# Designing a minibinder for a histidine triad protein

Target, a histidine triad (HIT) family protein from Actinomycetes: MAQEFTPRGSDRPCAFCAIVRGEVAAEVVLRTDAVVAFLDAHPVFPGHVLLVPVVHVQTWDELPVEIAAEWLAASQALQRAVEAATGAEGALLLTNNVVSQSVPHVHFHVIPRRRGDGLRFFLGPRRRYAAGQAREVADSVRQHLAAR

Starting binder, 94 residues: MIVLAIPSFDGKNKVIEYKSVEIEKNQKTKKFTFEGIDYVLKKKNGLWRAYREGEKIPDYVIIRMKNGRTVSIKYDKSKNNPSPKIVEFEPVKR

In silico complex, binder last:
Amino acid sequence: MAQEFTPRGSDRPCAFCAIVRGEVAAEVVLRTDAVVAFLDAHPVFPGHVLLVPVVHVQTWDELPVEIAAEWLAASQALQRAVEAATGAEGALLLTNNVVSQSVPHVHFHVIPRRRGDGLRFFLGPRRRYAAGQAREVADSVRQHLAAR
Amino acid sequence: MIVLAIPSFDGKNKVIEYKSVEIEKNQKTKKFTFEGIDYVLKKKNGLWRAYREGEKIPDYVIIRMKNGRTVSIKYDKSKNNPSPKIVEFEPVKR
């Protein structure tokens, strides 16, 4: 008995889906079956690239394992290409999940970096754990990793 | 069993028809006919790709997720068009 399907149109407005489908212009630098990469229109530094999956999922933990190998390969190639194209000493790769995620379609930022470039990538004053608190936090993380 | 949805689009890039293709979980290839064209599906790097006999570039690529959601991509080989047609299919649950 054949599985029935409901096709979905653009019932979920998403700027990145529009770029993936070619409906909105962007400077696309990589397109594969599973991923698209394009320049950020308002870059932190010139060469700032966004890597997105063709599938619309919001957060990193929802990325399908079916595209994981292609995602990894693309992110590594982009790091090398962005560094070479800009003469950067290195790169920052990051993704925001929910908090600070302006487009709810998972994406890696690939940002070229140089020593002394002025990027303030920090989270404010560093904190210290109270006595025993680090162990309690670590235990809780372990418990949630083991959860069924 | 894995079921894939192969789309057909109208002139306005809207899905008008699809074919369900059933694949046994241990299969790596599957033949099917759609709109008068014979295809071979092959699984490569986690994705299903539908090729016309003897061709190197697939007409379709399908991303089938474990939850049954399917993203189906159709390439337009007749154009110098950089963007394929893409549709998401939700399985109908009972």
């Amino acid at each position: 008995m054949a599985q029935e399907f409901t096709p979905r149109g653009s019932d979920r407005p998403c700027a990145f889906c529009a770029i993936v489908r070619g409906e909105v212009a962007a400077e696309v630098v990589l397109r594969t079956d599973a991923v698209v990469a394009f320049l950020d229109a308002h870059p932190v530094f010139p060469g700032h690239v966004l890597l997105v999956p063709v599938v619309h999922v919001q957060t990193w933990d929802e990325l399908p394992v079916e595209i994981a190998a292609e995602w990894l390969a693309a992110s590594q190639a982009l790091q090398r290409a962005v560094e070479a194209a800009t003469g950067a000493e290195g790169a920052l790769l990051l993704t925001n999940n929910v908090v600070s995620q302006s487009v709810p379609h998972v994406h890696f930022h690939v940002i070229p970096r140089r020593r002394g470039d002025g990027l303030r990538f920090f989270l404010g004053p560093r904190r210290r754990y109270a006595a025993g608190q680090a162990r309690e936090v670590a235990d809780s993380v372990r418990q949630h990793l083991a959860a069924r | 069993m894995i079921v894939l949805a192969i789309p057909s689009f109208d002139g306005k890039n809207k899905v008008i028809e699809y074919k369900s293709v059933e694949i046994e979980k241990n299969q790596k290839t599957k033949k099917f006919t759609f709109e008068g064209i014979d295809y071979v599906l092959k699984k490569k790097n986690g994705l299903w790709r539908a090729y016309r006999e003897g061709e190197k570039i697939p007409d379709y690529v399908i991303i089938r997720m474990k939850n049954g959601r399917t993203v189906s991509i159709k390439y337009d080989k007749s154009k110098n068009n950089p963007s394929p047609k893409i549709v998401e299919f939700e399985p109908v649950k009972r």

The site includes the target's N-terminal stretch, where F5, T6 and P7 form a strand, and a patch around D33, V54 and V55. The binder's ninth strand pairs with the former, while its fifth to seventh strands face the latter. All structures and binding outcomes here are computed, and none has been measured.

Each round alters the binder's running best, initially the starting design.

## Round 1

The thing to know about Y18->K, P82->S, P84->N and E88->Y is that together they greatly weaken the predicted interaction. Binder Y18 lies against target F5 and hydrogen-bonds to its backbone, while E88 pairs with the backbone of target R8. The prolines contribute little contact. Losing the aromatic ring may matter, but the variant cannot be placed reliably.

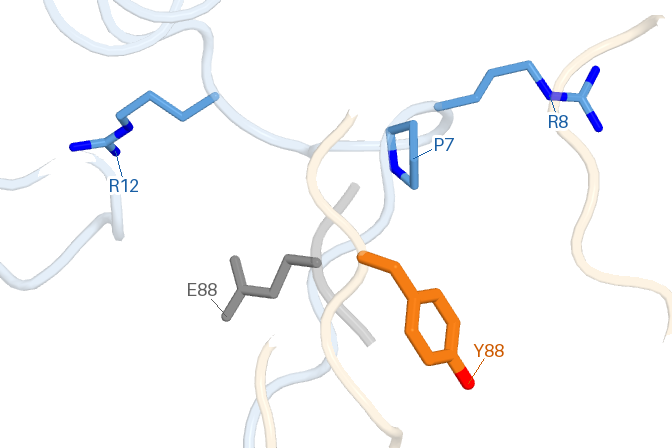
Binder E88->Y near target P7, R8 and R12, with the old side chain gray, the new one orange and target residues blue. In every panel, a dashed line is a polar contact in that particular model; the description keeps to bonds found in a majority of the models.

## Round 2

Introducing K66->A and P84->F sharply lowers predicted affinity. Binder K66 only grazes target V65 and E66, and P84 grazes target R21 and R31. Such light contacts do not explain why the binding position becomes uncertain.

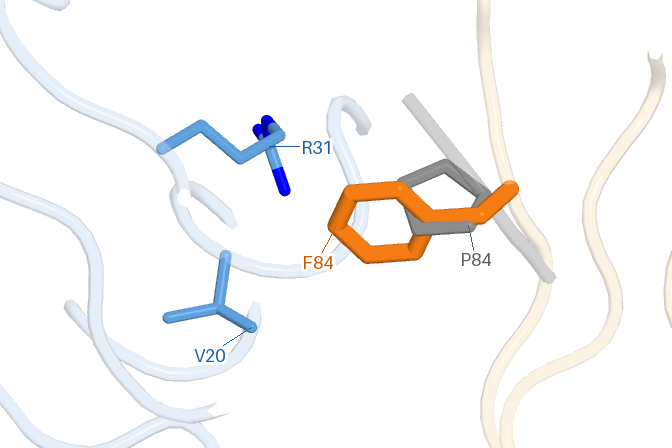
Binder P84->F overlaid on the earlier pose, with target V20 and R31.

## Round 3

Introduced into the binder, F89->L and E90->P give a severely compromised predicted affinity, without a dependable placement. Binder F89 rests on target F5 and P7. E90 pairs with the backbone of target T6 and forms a salt bridge with R8. Proline has neither an amide hydrogen nor a charge, so it plausibly disrupts both interactions.

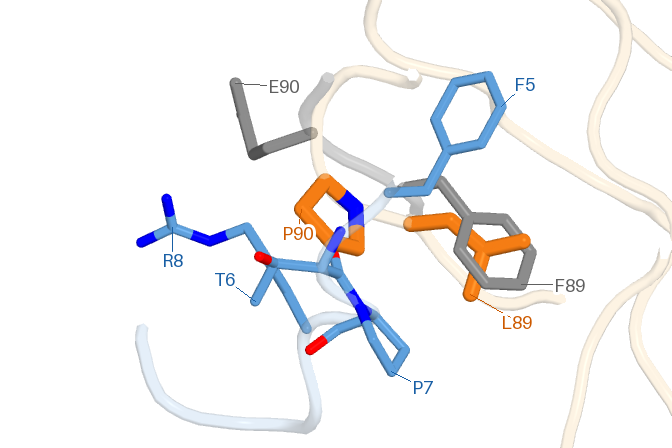
Binder E90->P and F89->L overlaid on the earlier pose, with target F5, T6, P7 and R8.

## Round 4

For the E35->N variant, predicted affinity falls steeply relative to the running best, and the complex is poorly defined. This binder loop residue has no lasting contact with the target, so the interface offers no explanation.

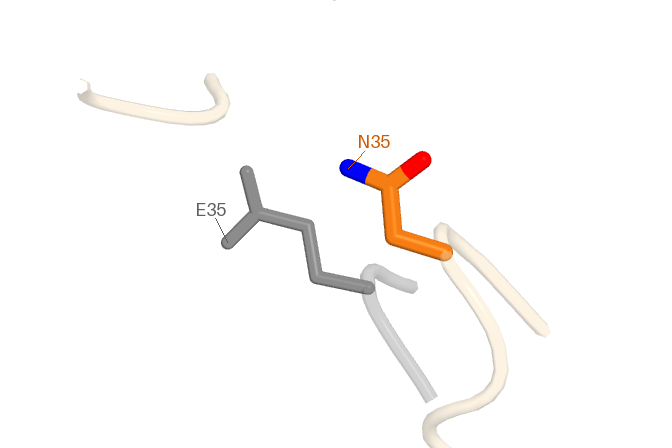
Binder E35->N, with no target residue close enough to draw.

## Round 5

With R49->H and R69->Q, the predicted interaction weakens greatly and no clear arrangement emerges. Binder R49 forms a salt bridge with target D33, and R69 hydrogen-bonds to the backbone of target H56. Both replacements are shorter and largely uncharged, so either may fail to keep its partner.

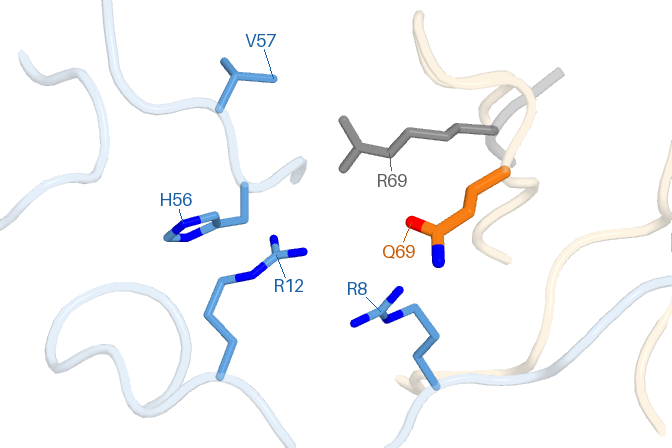
Binder R69->Q overlaid on the earlier pose, with target R8, R12, H56 and V57.

## Round 6

Introducing R64->A, K66->I, F89->I and V92->L lowers predicted affinity drastically, leaving the placement in doubt. Binder R64 and K66 only brush the target. F89 covers target F5 and P7, however, and V92 meets target Q3, E4 and F5, so reshaping these two is a plausible cause.

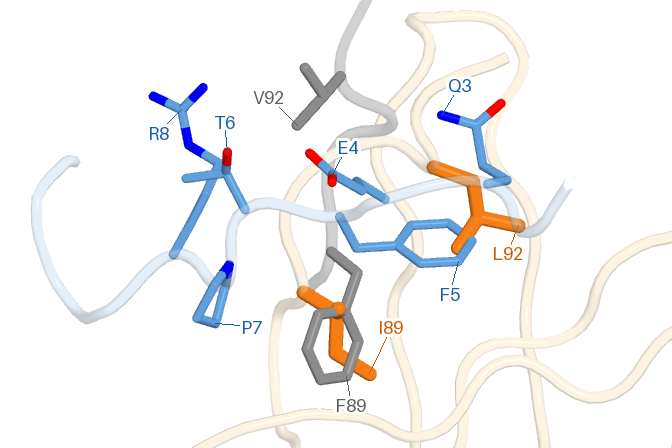
Binder V92->L and F89->I overlaid on the earlier pose, with target Q3 through R8.

## Round 7

Together, Y75->M, V87->R, E88->D and F89->E give a badly compromised predicted affinity and an unreliable model. Methionine cannot reproduce binder Y75's hydrogen bond to target D33. Charges also replace V87 and F89, which both touch target P7, a likely mismatch for that nonpolar ring.

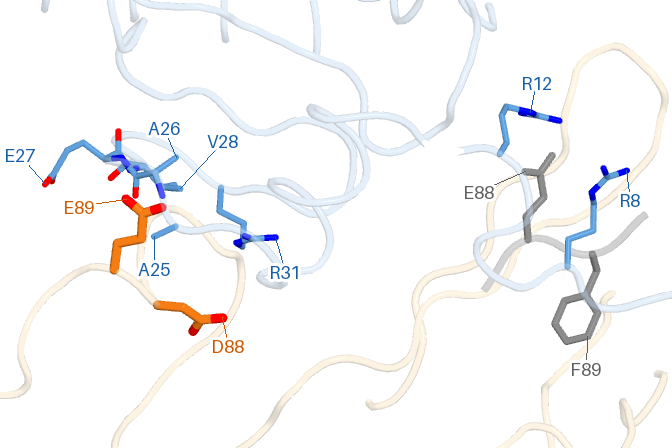
Binder F89->E and E88->D overlaid on the earlier pose, with target R8, R12, A25 through V28, and R31.

## Round 8

For the variant with V3->Y, V61->Y, E88->R and F89->M, predicted affinity drops far, and its position is unresolved. Binder V3 fits against target Q3 and F5, and V61 against target D33. Tyrosines may crowd these places, while the new arginine could repel target R8.

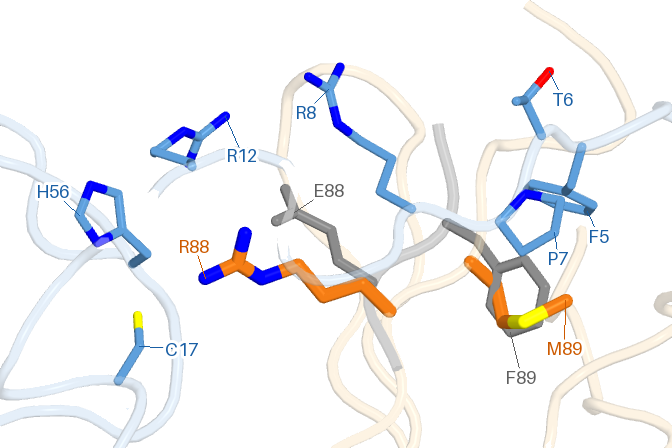
Binder E88->R and F89->M overlaid on the earlier pose, with target F5 through R8, R12, C17 and H56.

## Round 9

The thing to know about I63->H is that it strengthens the predicted interaction. On the binder's sixth strand, isoleucine touches target V55 and I67. Histidine keeps V55, trades I67 for A34 and hydrogen-bonds to the backbone of target D33. A ring that can both pack and bond seems suited to this partly polar spot.

Elsewhere, binder L47 gains contact with target D33, binder T70 with target F5, and binder I86 with target V20. This variant becomes the running best.

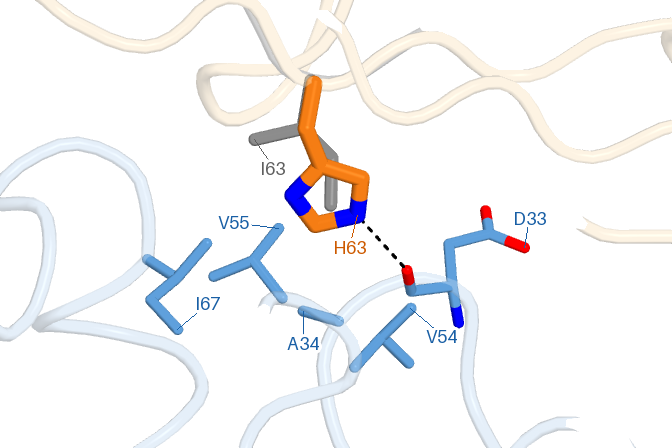
Binder I63->H with target D33, A34, V54, V55 and I67.

## Round 10

Introducing F89->I lowers predicted affinity sharply, and the binder no longer settles convincingly. Here position 89 changes alone. Isoleucine is hydrophobic but lacks the broad, flat face that phenylalanine presents to target F5 and P7. A need for that shape would also fit the earlier variants carrying leucine, glutamate or methionine.

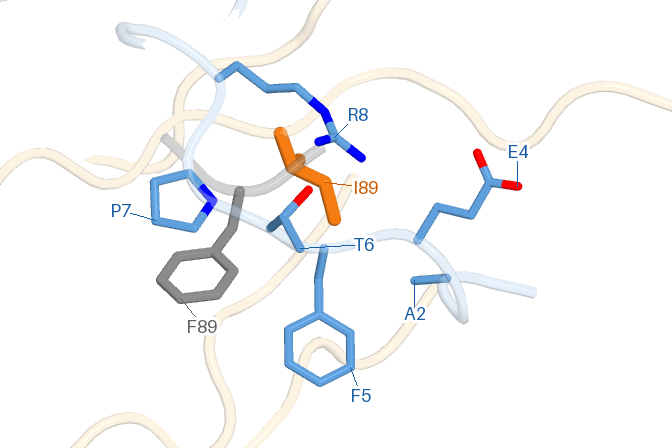
Binder F89->I with target A2 and E4 through R8.

## Round 11

Introduced together, Y75->M and R94->V give a much poorer predicted affinity, with an uncertain binding position. As in round 7, the binder loses the hydroxyl that bonds to target D33. Its terminal R94, which lies against target M1, also changes, so the tyrosine's role is not isolated.

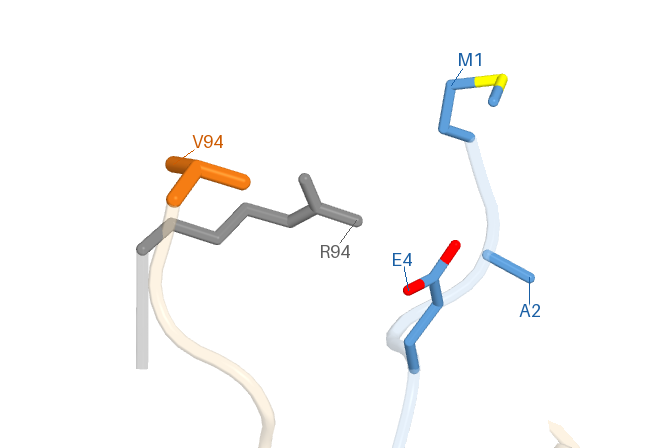
Binder R94->V with target M1, A2 and E4.

## Round 12

For the L4->K variant, predicted affinity falls heavily and no trustworthy placement appears. Binder L4 only skims target F5, too little to explain the loss. Lysine might instead disturb the first strand, whose V3 and A5 both support that target ring.

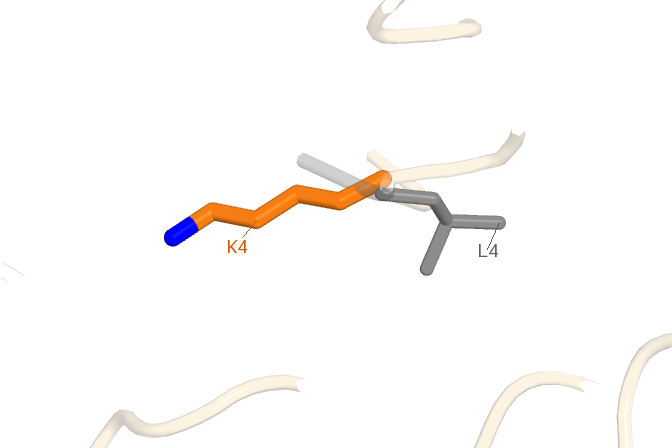
Binder L4->K, with no target residue close enough to draw.

## Round 13

The combination of H63->S and V92->L greatly weakens the predicted interaction and leaves the complex ill defined. Serine is probably too short to match histidine's reach to target D33, A34 and V55. Leucine may also fit poorly beside target E4 and F5, so the effects cannot be separated.

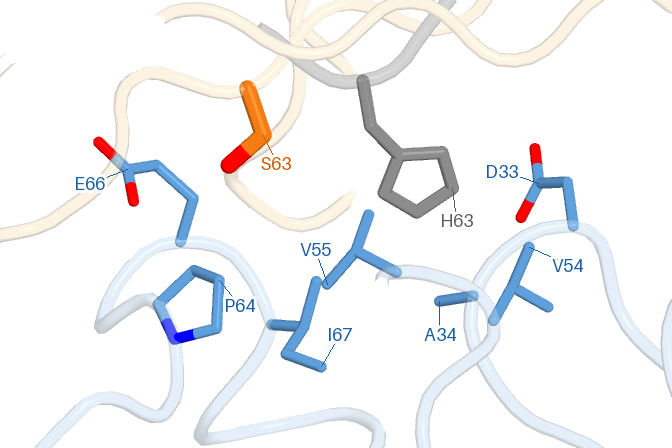
Binder H63->S with target D33, A34, V54, V55, P64, E66 and I67.

## Round 14

Introducing H63->Y and V92->H lowers predicted affinity steeply, again without a reliable placement. Tyrosine keeps a ring but puts its hydrogen-bond donor farther out, perhaps overshooting target D33. The binder also loses V92, a good strand former paired with target E4, which could equally be responsible.

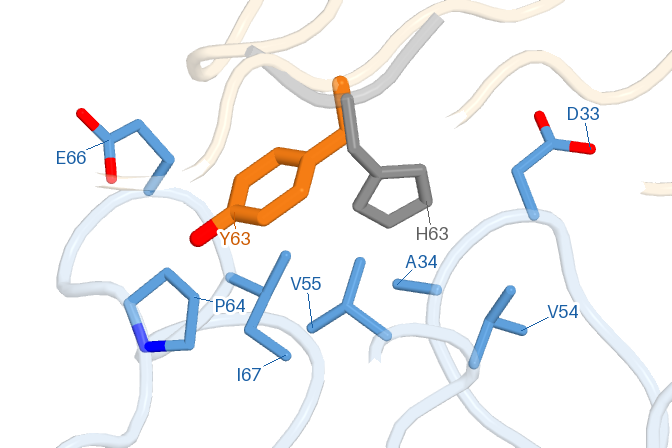
Binder H63->Y overlaid on the earlier pose, with target D33, A34, V54, V55, P64, E66 and I67.

## Round 15

Introduced into the binder, T70->V and I86->T give an improved predicted affinity. Valine keeps threonine's contact with target F5 while exchanging a hydroxyl for a methyl, which should suit that ring. At position 86, the smaller threonine only brushes target V20, R21 and V54, whereas isoleucine rests firmly on V20 and R21.

Binder P82 now meets target R31 and T32, and binder P84 meets target R21, suggesting that this edge settles closer. Neither replacement is tested alone, and both enter the running best.

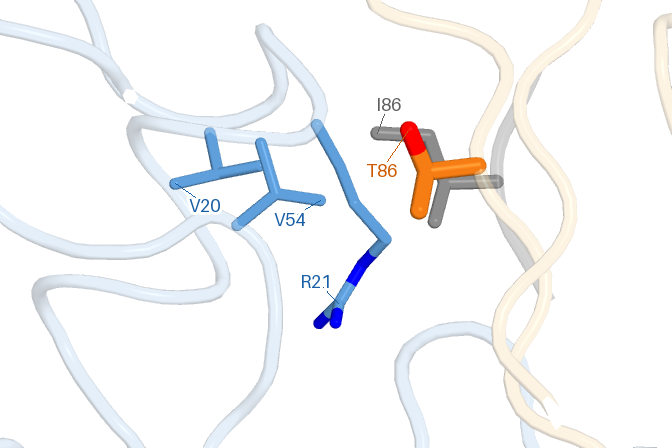
Binder I86->T with target V20, R21 and V54.

## Round 16

For the E22->R variant, predicted affinity falls far below the running best. On the binder's second strand, glutamate grazes target M1, A2 and Q3, whereas arginine leans against M1.

Distant contacts shift too. Binder L47, R64 and K66 gain target I67, E66 and D61 respectively, but binder H63, I73 and P82 lose target A34, V54 and R31. The new contacts apparently do not compensate for the old fit.

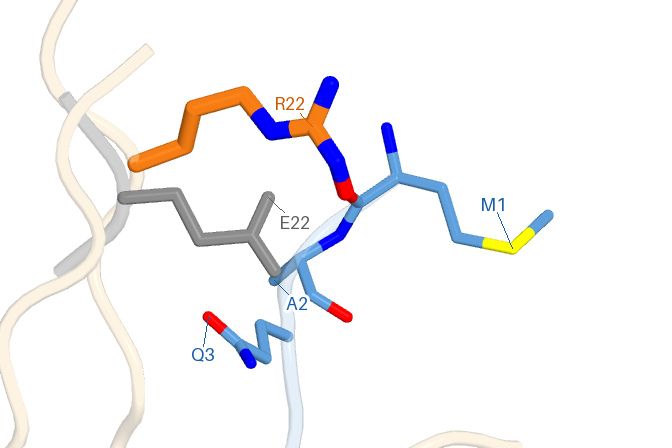
Binder E22->R with target M1, A2 and Q3.

## Round 17

The thing to know about T33->S, K44->R, N81->R and K85->N is that together they weaken the predicted interaction. Binder N81 lightly touches target R31, a contact the arginine lacks. Charge repulsion is possible, but the other positions stay clear of the target and the contacts explain little.

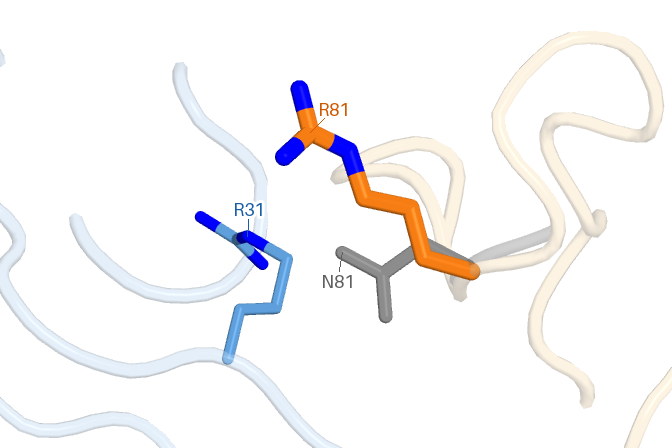
Binder N81->R with target R31.

## Round 18

Introducing E17->D, K56->S, N67->D and K85->I raises predicted affinity. None of these binder positions contacts the target consistently, before or after. The set makes the binder more negative, which might help near the target's arginines, but the cause is unresolved. All four enter the running best.

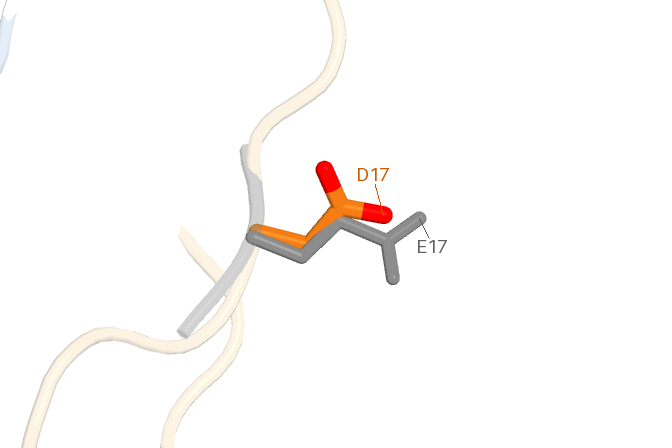
Binder E17->D, with no target residue close enough to draw.

## The resulting design

The best design overall comes from round 18: MIVLAIPSFDGKNKVIDYKSVEIEKNQKTKKFTFEGIDYVLKKKNGLWRAYREGESIPDYVIHRMKDGRVVSIKYDKSKNNPSPITVEFEPVKR

It carries E17->D, K56->S, I63->H, N67->D, T70->V, K85->I and I86->T. Its predicted binding is far better than the starting design's, and its interface is modelled with confidence.

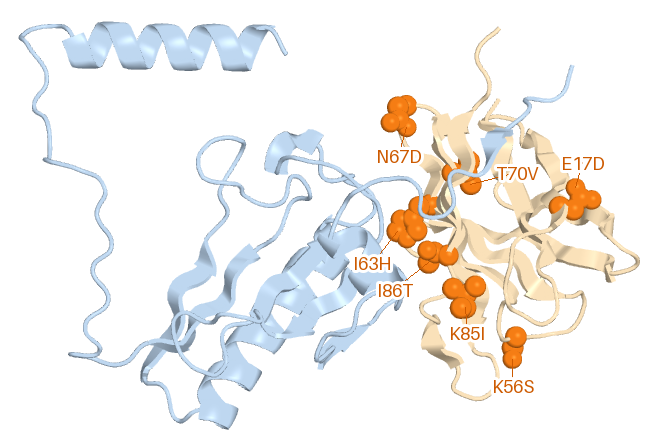
The final complex, with the target pale blue, the binder pale orange and side chains that differ from the start as orange spheres.

## What the predictions favor

Along the target's N-terminal strand, the predictions favor backbone pairing through binder E88, E90 and V92, with the glutamates forming salt bridges to target R12 and R8. Target F5 and P7 favor a nonpolar cover of binder V3, A5, Y18, V70, V87, F89 and P91. The case for phenylalanine at 89 is clearest, since even isoleucine is heavily penalized.

Around target D33, they favor a positive charge at binder position 49, a hydrogen-bond donor at 75 and histidine at 63. Hydrophobic binder M65, V71 and I73 cover target V54 and V55, while binder P82 and P84 sit against target R31, beside a small threonine at 86.

They disfavor binder lysine at 4, arginine at 22 and asparagine at 35, although the contacts explain these poorly. Proline in the pairing strand and charges against target P7 also look best avoided, though they are tested only in combination.